Target, a bacterial HicA family toxin from a type II toxin-antitoxin system: MAKKKKREFYRKNFADLSIKIPWKYFKDILIKNFGFEMESKRGSVRVFVREDQRFTVHKPHGKGDSFVSKWARKRAIEVLDALGLLDKEN

Starting binder, a nanobody (VHH): EVQLVESGGGLVQPGGSLRLSCTTSTSIDSFFSTGWYRQAPGKQRELVASISVDGITDYADSMKGRFTISRDNARNTVFLEMNNLTTEDTAVYYCNALGPESGRIFREYWGQGTQVTVSS

A model of the two together, with the target as the first chain:
């Protein structure tokens, strides 16, 4: 069983809620860099799925330039931690 | 201010090769990704290749196998090696970086571009 590589850079930048992340980059990072699939539901509801983990966020209104909520950021961090993708001591 | 400076563009014959370089004014380790876009006359700017802080690469389908992105973190430089060039590769190539390097907002940073012309 291979452990997931620790990615302190992502934890630092996602966990620092004072850093604002536009939706378009948040979505692409989760899909392309962390291997999630995204399912579009009714309205702004988006579900990210990987392995045995899934979480739901609301896409912010407007174009993809709108910032992801701090709530969605916290949820993503929790799921990435559960998948072992953010663990690093340093 | 973050600055990205491209070099290595020029005139090359079909079938030829070029290596583009992009030097950043700050550490490239502080970006989520760095990479290359291109824009031909009358066309939209399109992704060519990008490389993440993890070393994960993303290539446009038409460039896969012909172009290689790499980086030298010690010299704050990202490279694009382009092989087997055709006239359809003629464009201005832009260095791009994504991250919260300054201003504490994830945003894209762009170079001024370097012209690549493939002509016999």

The site combines helical target residues (Lys6, Phe9, Tyr10, Asn13, Phe14, Tyr25, Asp28, Ile29, Ile31, Lys32 and Asn33) with a loop running from Asp16 to Pro22. Initially, the binder's CDR1 and CDR2 face the helices, while CDR3 lies along the loop and reaches Tyr25. Numbering is sequential along each chain and follows no antibody scheme. All structures and outcomes here are computed predictions, not laboratory measurements. Each design is made from the best one so far, called the parent, and compared with it.

Design 1 combines Asp58His/Pro100Leu. In the starting binder, Asp58 of CDR2 forms a salt bridge with target Lys32, and Pro100 of CDR3 rests against target Asn13. The predicted verdict is a gain, and both changes are carried forward. His58 packs against Lys32, and Leu100 reaches the target's Ile19. Binder Tyr37 and the backbone of binder Phe32 gain hydrogen bonds to target Lys32 and Asn33, respectively, while binder Asp54 loses its hold on target Tyr10. Leucine is a plausible hydrophobic partner for Ile19, but this comparison cannot divide the credit between the changes.

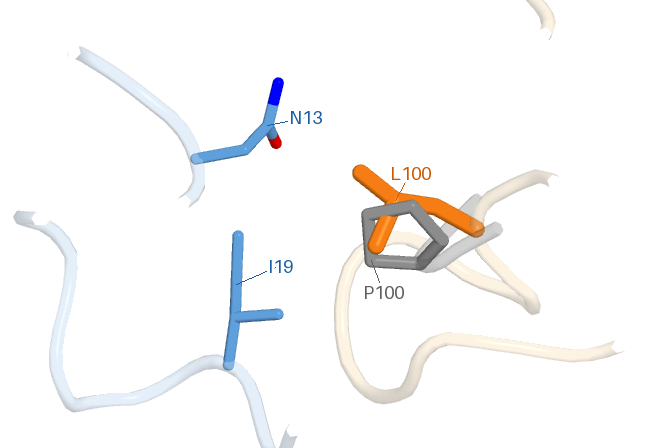
Pro100Leu beside target Asn13 and Ile19, with the old side chain in gray, the new one in orange and target residues in blue. The close-ups each come from a single predicted structure, whose polar contacts are dashed; the discussion ignores those that don't recur across predictions.

Design 2 carries Val53Trp/Phe106Thr. Val53 of CDR2 touches target Lys6 and Tyr10. Phe106 of CDR3 sits among target Asn13, Phe14, Ile19, Ile21, Tyr25 and Ile29, and its backbone bonds to that of Lys20. With this pair introduced, predicted binding is much looser, and the parent stays. No reliable pose emerges. Tryptophan may crowd the helix, or threonine may leave a hydrophobic hollow underfilled; the two effects cannot be separated here.

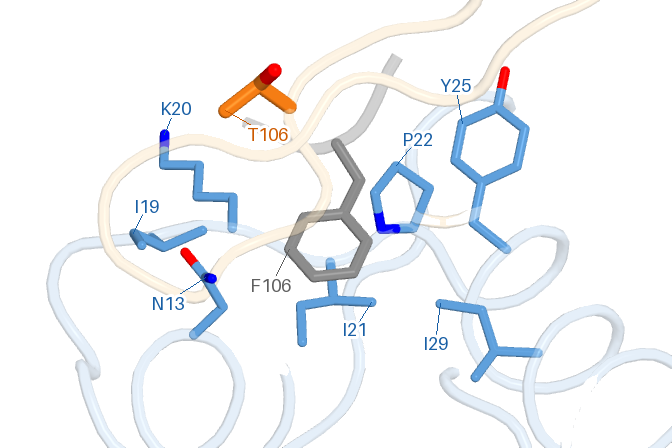
Phe106Thr, overlaid on the parent's pose, with target Asn13, Ile19, Lys20, Ile21, Pro22, Tyr25 and Ile29.

Design 3 makes the changes Asp54Tyr/Arg107Gly. Asp54 of CDR2 lies against target Lys6, whereas Arg107 of CDR3 only grazes target Tyr25. Bearing these substitutions, the binder is predicted to bind far less strongly, and neither is kept. Its placement on the target becomes uncertain. Removing a negative charge beside lysine could be costly, as could the flexibility that glycine adds to CDR3.

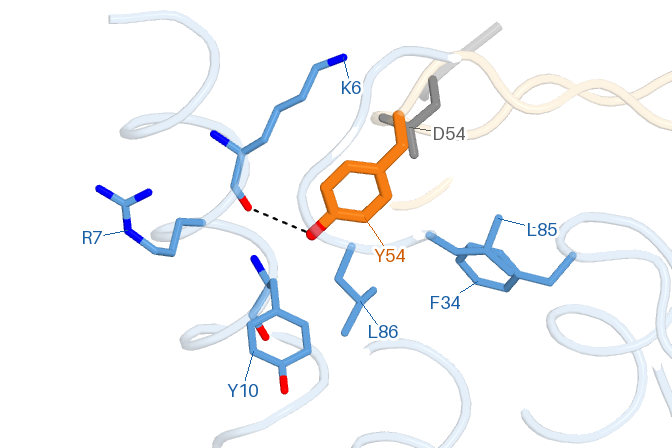
Asp54Tyr with target Lys6, Arg7, Tyr10, Phe34, Leu85 and Leu86.

Design 4 introduces Ser52Asp in CDR2, where the serine sits against target Asn33. Relative to the parent, the modelled interaction is weaker, and serine is retained. Asp52 still touches Asn33 and adds a hydrogen bond to target Tyr10, and binder Val53 reaches target Phe9. However, the backbone of binder Phe32 loses its bond to Asn33. A larger, charged group probably fits this close contact poorly, at a cost the new bond does not repay.

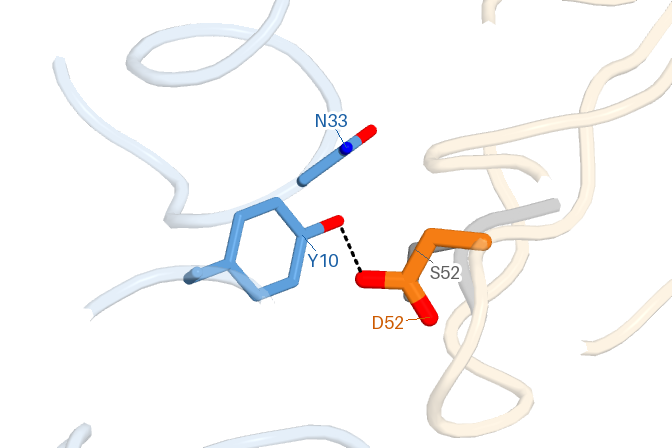
Ser52Asp with target Tyr10 and Asn33.

Design 5 pairs Leu98Ile/Leu100Pro in CDR3. Leu98 contacts target Tyr25 and Ile29, and Leu100 contacts target Ile19. The computed verdict is a large loss, so both leucines remain. The complex has no dependable pose. Isoleucine branches closer to the backbone, and proline is shorter and more rigid, so either could disturb the fit of CDR3 against these nonpolar side chains.

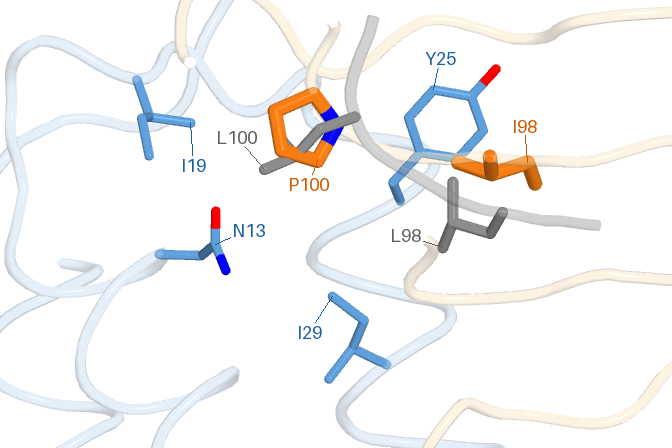
Leu98Ile/Leu100Pro with target Asn13, Ile19, Tyr25 and Ile29.

Design 6 tests Arg104Phe in CDR3. In the parent, Arg104 engages the target only through a backbone-to-backbone hydrogen bond with Lys20. When phenylalanine is introduced, much looser binding is predicted, and the change is dropped. The backbone bond survives, so the contacts do not explain the loss. Arginine reaches target Asp16 and Ser18 in the starting complex, which hints that this edge of the site prefers a polar, positive group.

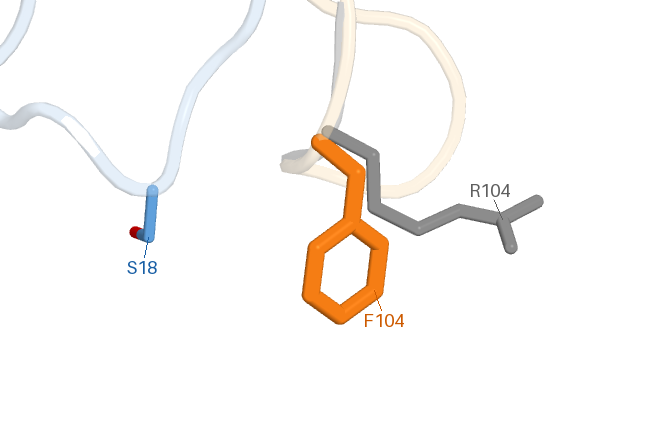
Arg104Phe beside target Ser18.

Design 7 combines Ser33Lys/Leu100His. Binder Ser33, in CDR1, makes only marginal contact with target Asn33, while Leu100 leans on target Ile19. With these substitutions, the binder is expected to hold the target far less strongly, and the parent stands. No convincing pose is found. Lysine would bring a long, positive side chain near target Lys32, and histidine would offer Ile19 a more polar partner. Either could be responsible.

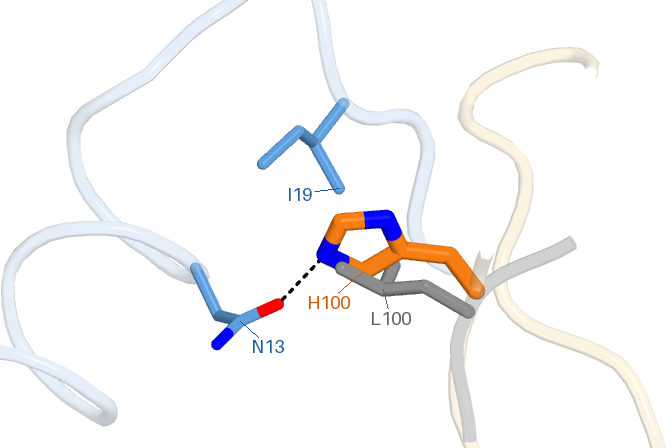
Leu100His with target Asn13 and Ile19.

Design 8 introduces Val53Tyr, replacing the CDR2 valine that touches target Lys6 and Tyr10. Compared with the parent, the predicted interaction is neither stronger nor weaker, and valine stays. Tyr53 keeps both contacts and adds target Phe9. Binder Asp54 forms a salt bridge with Lys6, and the binder's framework Arg71 no longer lies close to that like charge. These apparent benefits bring no net gain, though they suggest that the position has room for an aromatic ring.

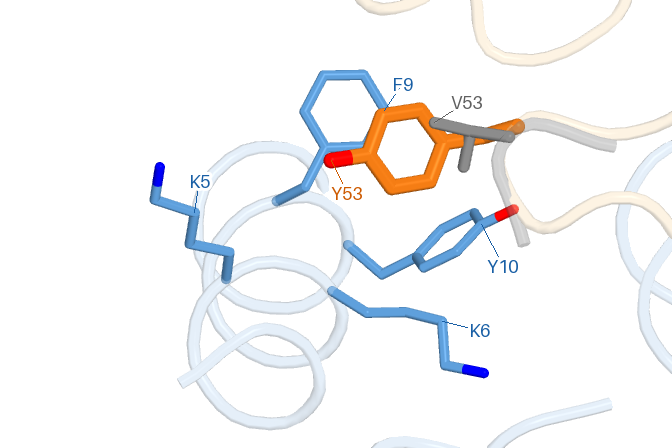
Val53Tyr with target Lys5, Lys6, Phe9 and Tyr10.

Design 9 carries Ile105Val in CDR3, where isoleucine packs against target Lys20, Pro22 and Phe67. The prediction is a gain, and this design becomes the parent. Val105 itself has no persistent contact with the target. Instead, binder Phe106 reaches target Pro22, Leu100 reaches Asn13, and Val53 reaches Phe9. Phe106 also gives up Asn13 and Phe14, and binder Arg104 loses its backbone bond to Lys20. Removing one methyl group may let CDR3 settle more favorably, although this mixed exchange of contacts offers no clear explanation.

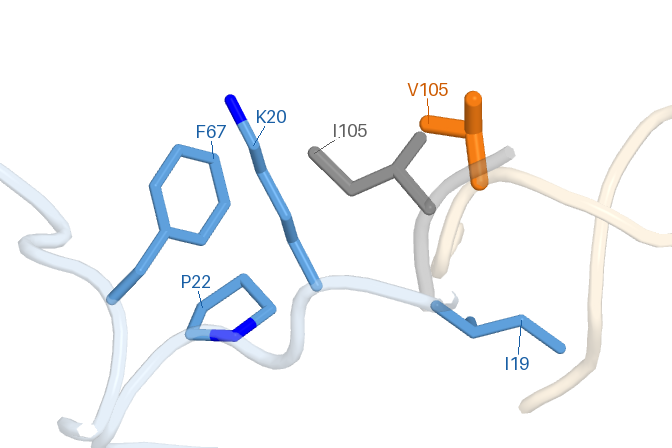
Ile105Val with target Ile19, Lys20, Pro22 and Phe67.

Design 10 makes the change Glu108Gln in CDR3. The glutamate both packs against target Tyr25 and hydrogen bonds to it. On introducing glutamine, we see looser predicted binding, and glutamate is kept. Gln108 preserves the packing but not the bond. Since the side chains are similar in size, the likely difference is that a charged carboxylate is a better acceptor for the tyrosine hydroxyl than a neutral amide.

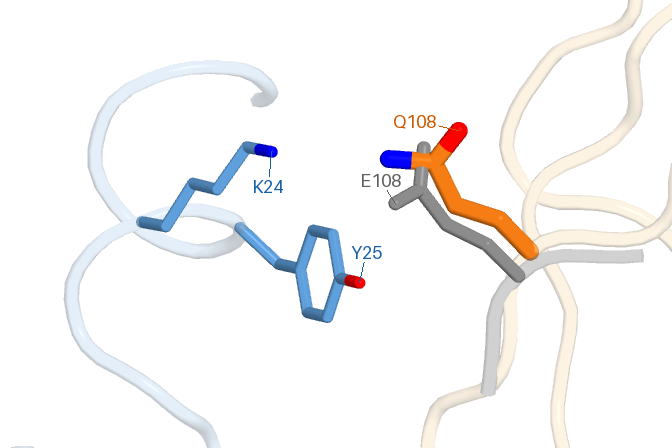
Glu108Gln with target Lys24 and Tyr25.

Design 11 joins Ser52Phe/Glu108Ile. Ser52 touches target Asn33, and Glu108 has its hydrogen bond and packing with target Tyr25. Carrying both substitutions, the binder is modelled as binding far less strongly, and the parent is unchanged. Its position on the target cannot be assigned with confidence. Phenylalanine may be too bulky beside Asn33, and the isoleucine side chain cannot hydrogen bond to Tyr25. Both ideas agree with earlier single changes, but neither is isolated here.

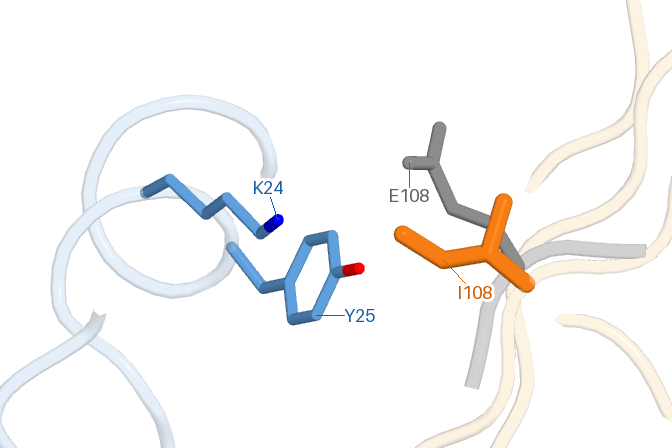
Glu108Ile, overlaid on the parent's pose, with target Lys24 and Tyr25.

Design 12 tests Leu100Pro alone, in a parent whose Leu100 spans target Asn13 and Ile19. Relative to that parent, the computed interaction is much weaker, and leucine remains. Pro100 touches Asn13 but not Ile19, and binder Phe106 loses target Pro22. Leucine therefore seems to supply hydrophobic reach and perhaps a favorable CDR3 shape. This supports a role for leucine in the gain of design 1, and suggests that proline could account for the loss in design 5.

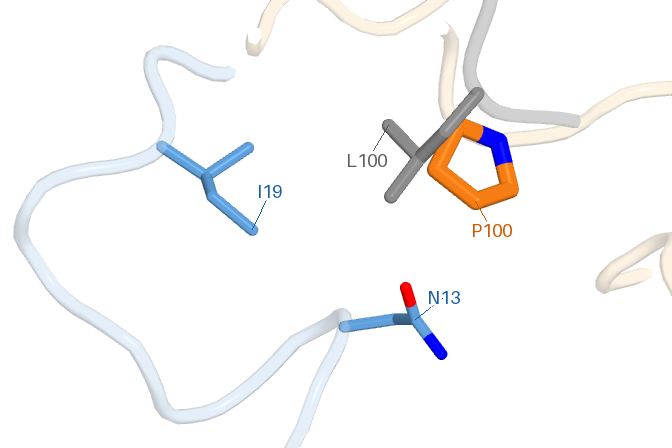
Leu100Pro with target Asn13 and Ile19.

Design 13 introduces Ser33Asn in CDR1, where the serine just brushes target Asn33. The modelled verdict is a gain, and the change joins the parent. The binder's new Asn33 hydrogen bonds to both Asp28 and Asn33 of the target. In addition, binder Ser50 meets target Lys32, and binder Asp54 regains its hydrogen bond to target Tyr10. The amide, which can both donate and accept hydrogen bonds, probably bridges a gap that serine is too short to cross.

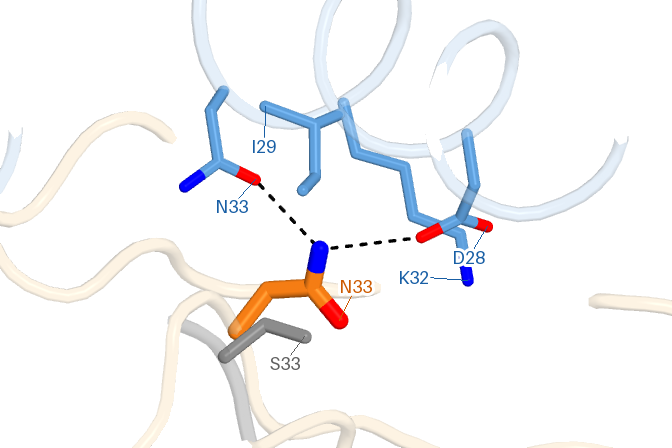
Binder Ser33Asn with target Asp28, Ile29, Lys32 and Asn33.

Design 14 applies Leu100Pro to this updated parent, in which Leu100 still contacts target Asn13 and Ile19. With proline introduced, predicted binding is looser, and leucine is again retained. Pro100 makes no lasting target contact, and binder Phe106 loses its packing against target Lys20. The penalty is smaller than in design 12, possibly because the new CDR1 bonds help hold the complex together.

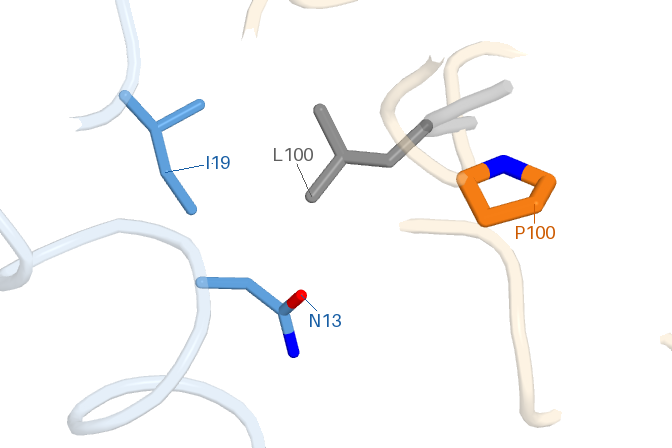
Leu100Pro beside target Asn13 and Ile19.

Design 15 carries Asp29Phe in CDR1, where the aspartate forms a salt bridge with target Lys6. Bearing phenylalanine, the binder is predicted to bind much less strongly, and the change is discarded. Phe29 hardly reaches Lys6. Three other contacts also disappear: binder Asn33 with target Asp28, binder Ser50 with target Lys32, and binder Asp54 with target Tyr10. The salt bridge may thus anchor CDR1 in a position that supports the neighboring polar contacts.

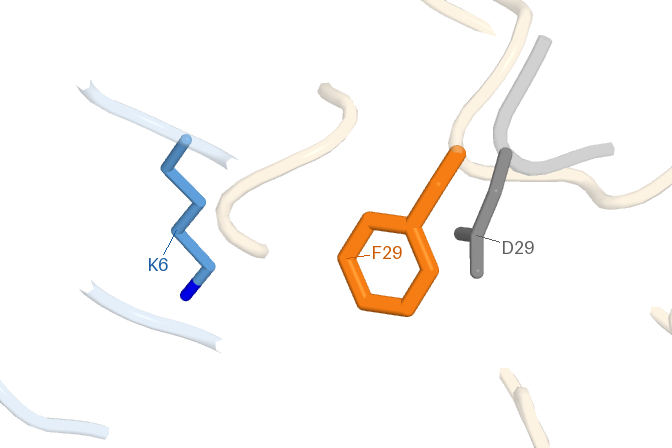
Asp29Phe beside target Lys6.

Design 16 introduces Phe106Thr alone. Phe106 now lies against target Ile19, Lys20, Ile21, Pro22, Tyr25 and Ile29. Against the parent, the predicted interaction is about equally strong, and phenylalanine stays. Thr106 packs only against Ile21 and Tyr25, but its backbone bonds to that of Lys20, as does the backbone of binder Arg104. Binder Val105 also reaches target Phe67. Backbone pairing apparently offsets the lost ring. This casts suspicion on Val53Trp in design 2, although that design had a different parent.

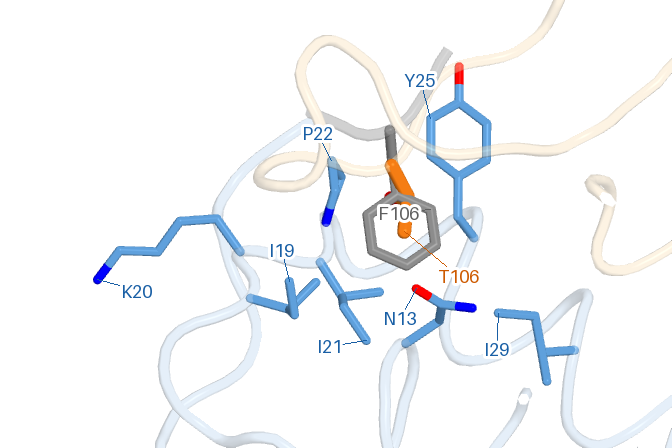
Phe106Thr with target Asn13, Ile19, Lys20, Ile21, Pro22, Tyr25 and Ile29.

Design 17 tests Ser52Ala, at the CDR2 serine that rests against target Asn33. The computed verdict is neutral, and the parent is kept. Ala52 makes the same contact. The hydroxyl thus appears dispensable, and the comparison with aspartate suggests that being small and uncharged matters more here.

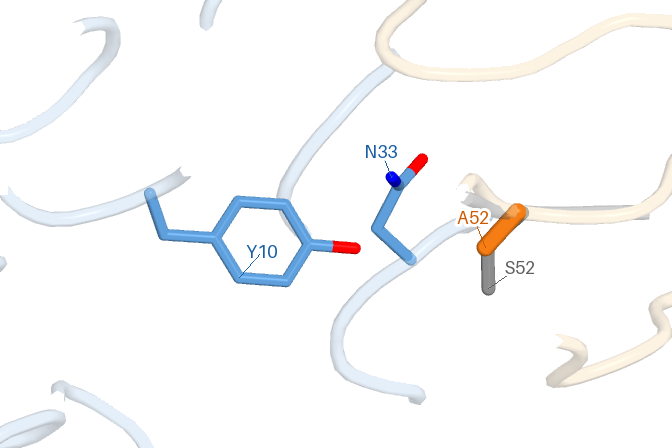
Ser52Ala with target Tyr10 and Asn33.

The best binder overall is design 13, which differs from the start by Ser33Asn/Asp58His/Pro100Leu/Ile105Val. It is predicted to bind far better than the starting nanobody, with a confidently modelled interface.

Its sequence: EVQLVESGGGLVQPGGSLRLSCTTSTSIDSFFNTGWYRQAPGKQRELVASISVDGITHYADSMKGRFTISRDNARNTVFLEMNNLTTEDTAVYYCNALGLESGRVFREYWGQGTQVTVSS

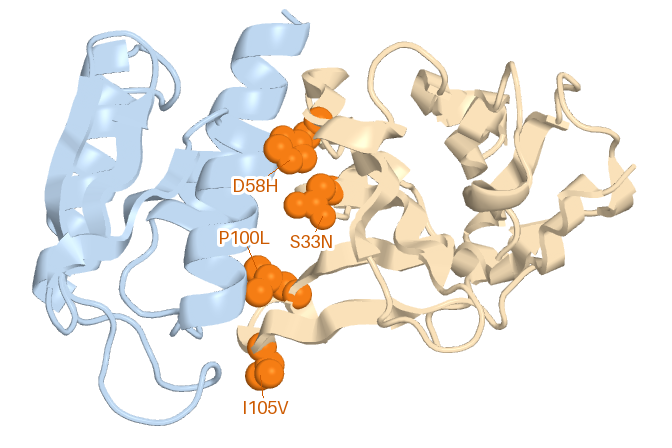
The whole final complex, with the target in pale blue, the binder in pale orange and side chains that differ from the start as orange spheres.

Taken together, the predictions favor a binder with a hydrophobic center and well-matched polar edges. Binder Phe32 and Val53 cover target Phe9 and Tyr10, Leu98 meets Tyr25 and Ile29, and Leu100 spans Asn13 and Ile19. Phe106 lies along the target loop, although threonine with backbone pairing serves about as well, as does tyrosine at binder position 53. Valine is preferred to isoleucine at position 105. Around this center, the predictions favor Asp29 opposite target Lys6, an asparagine at binder position 33 bridging target Asp28 and Asn33, Arg104 near target Ser18, and Glu108 beside target Tyr25, though the final model shows only packing for that last pair. Binder position 52 appears to need a small, uncharged residue. His58 lies against target Lys32, but its own contribution is untested.

The changes to avoid, by these predictions, are proline at binder position 100, aspartate at 52, phenylalanine at 29 or 104, and loss of the carboxylate at 108. Trp53, Tyr54, Gly107, Ile98, Lys33, His100, Phe52 and Ile108 appear in the binder only within unfavorable pairs, so they warrant caution without being individually ruled out.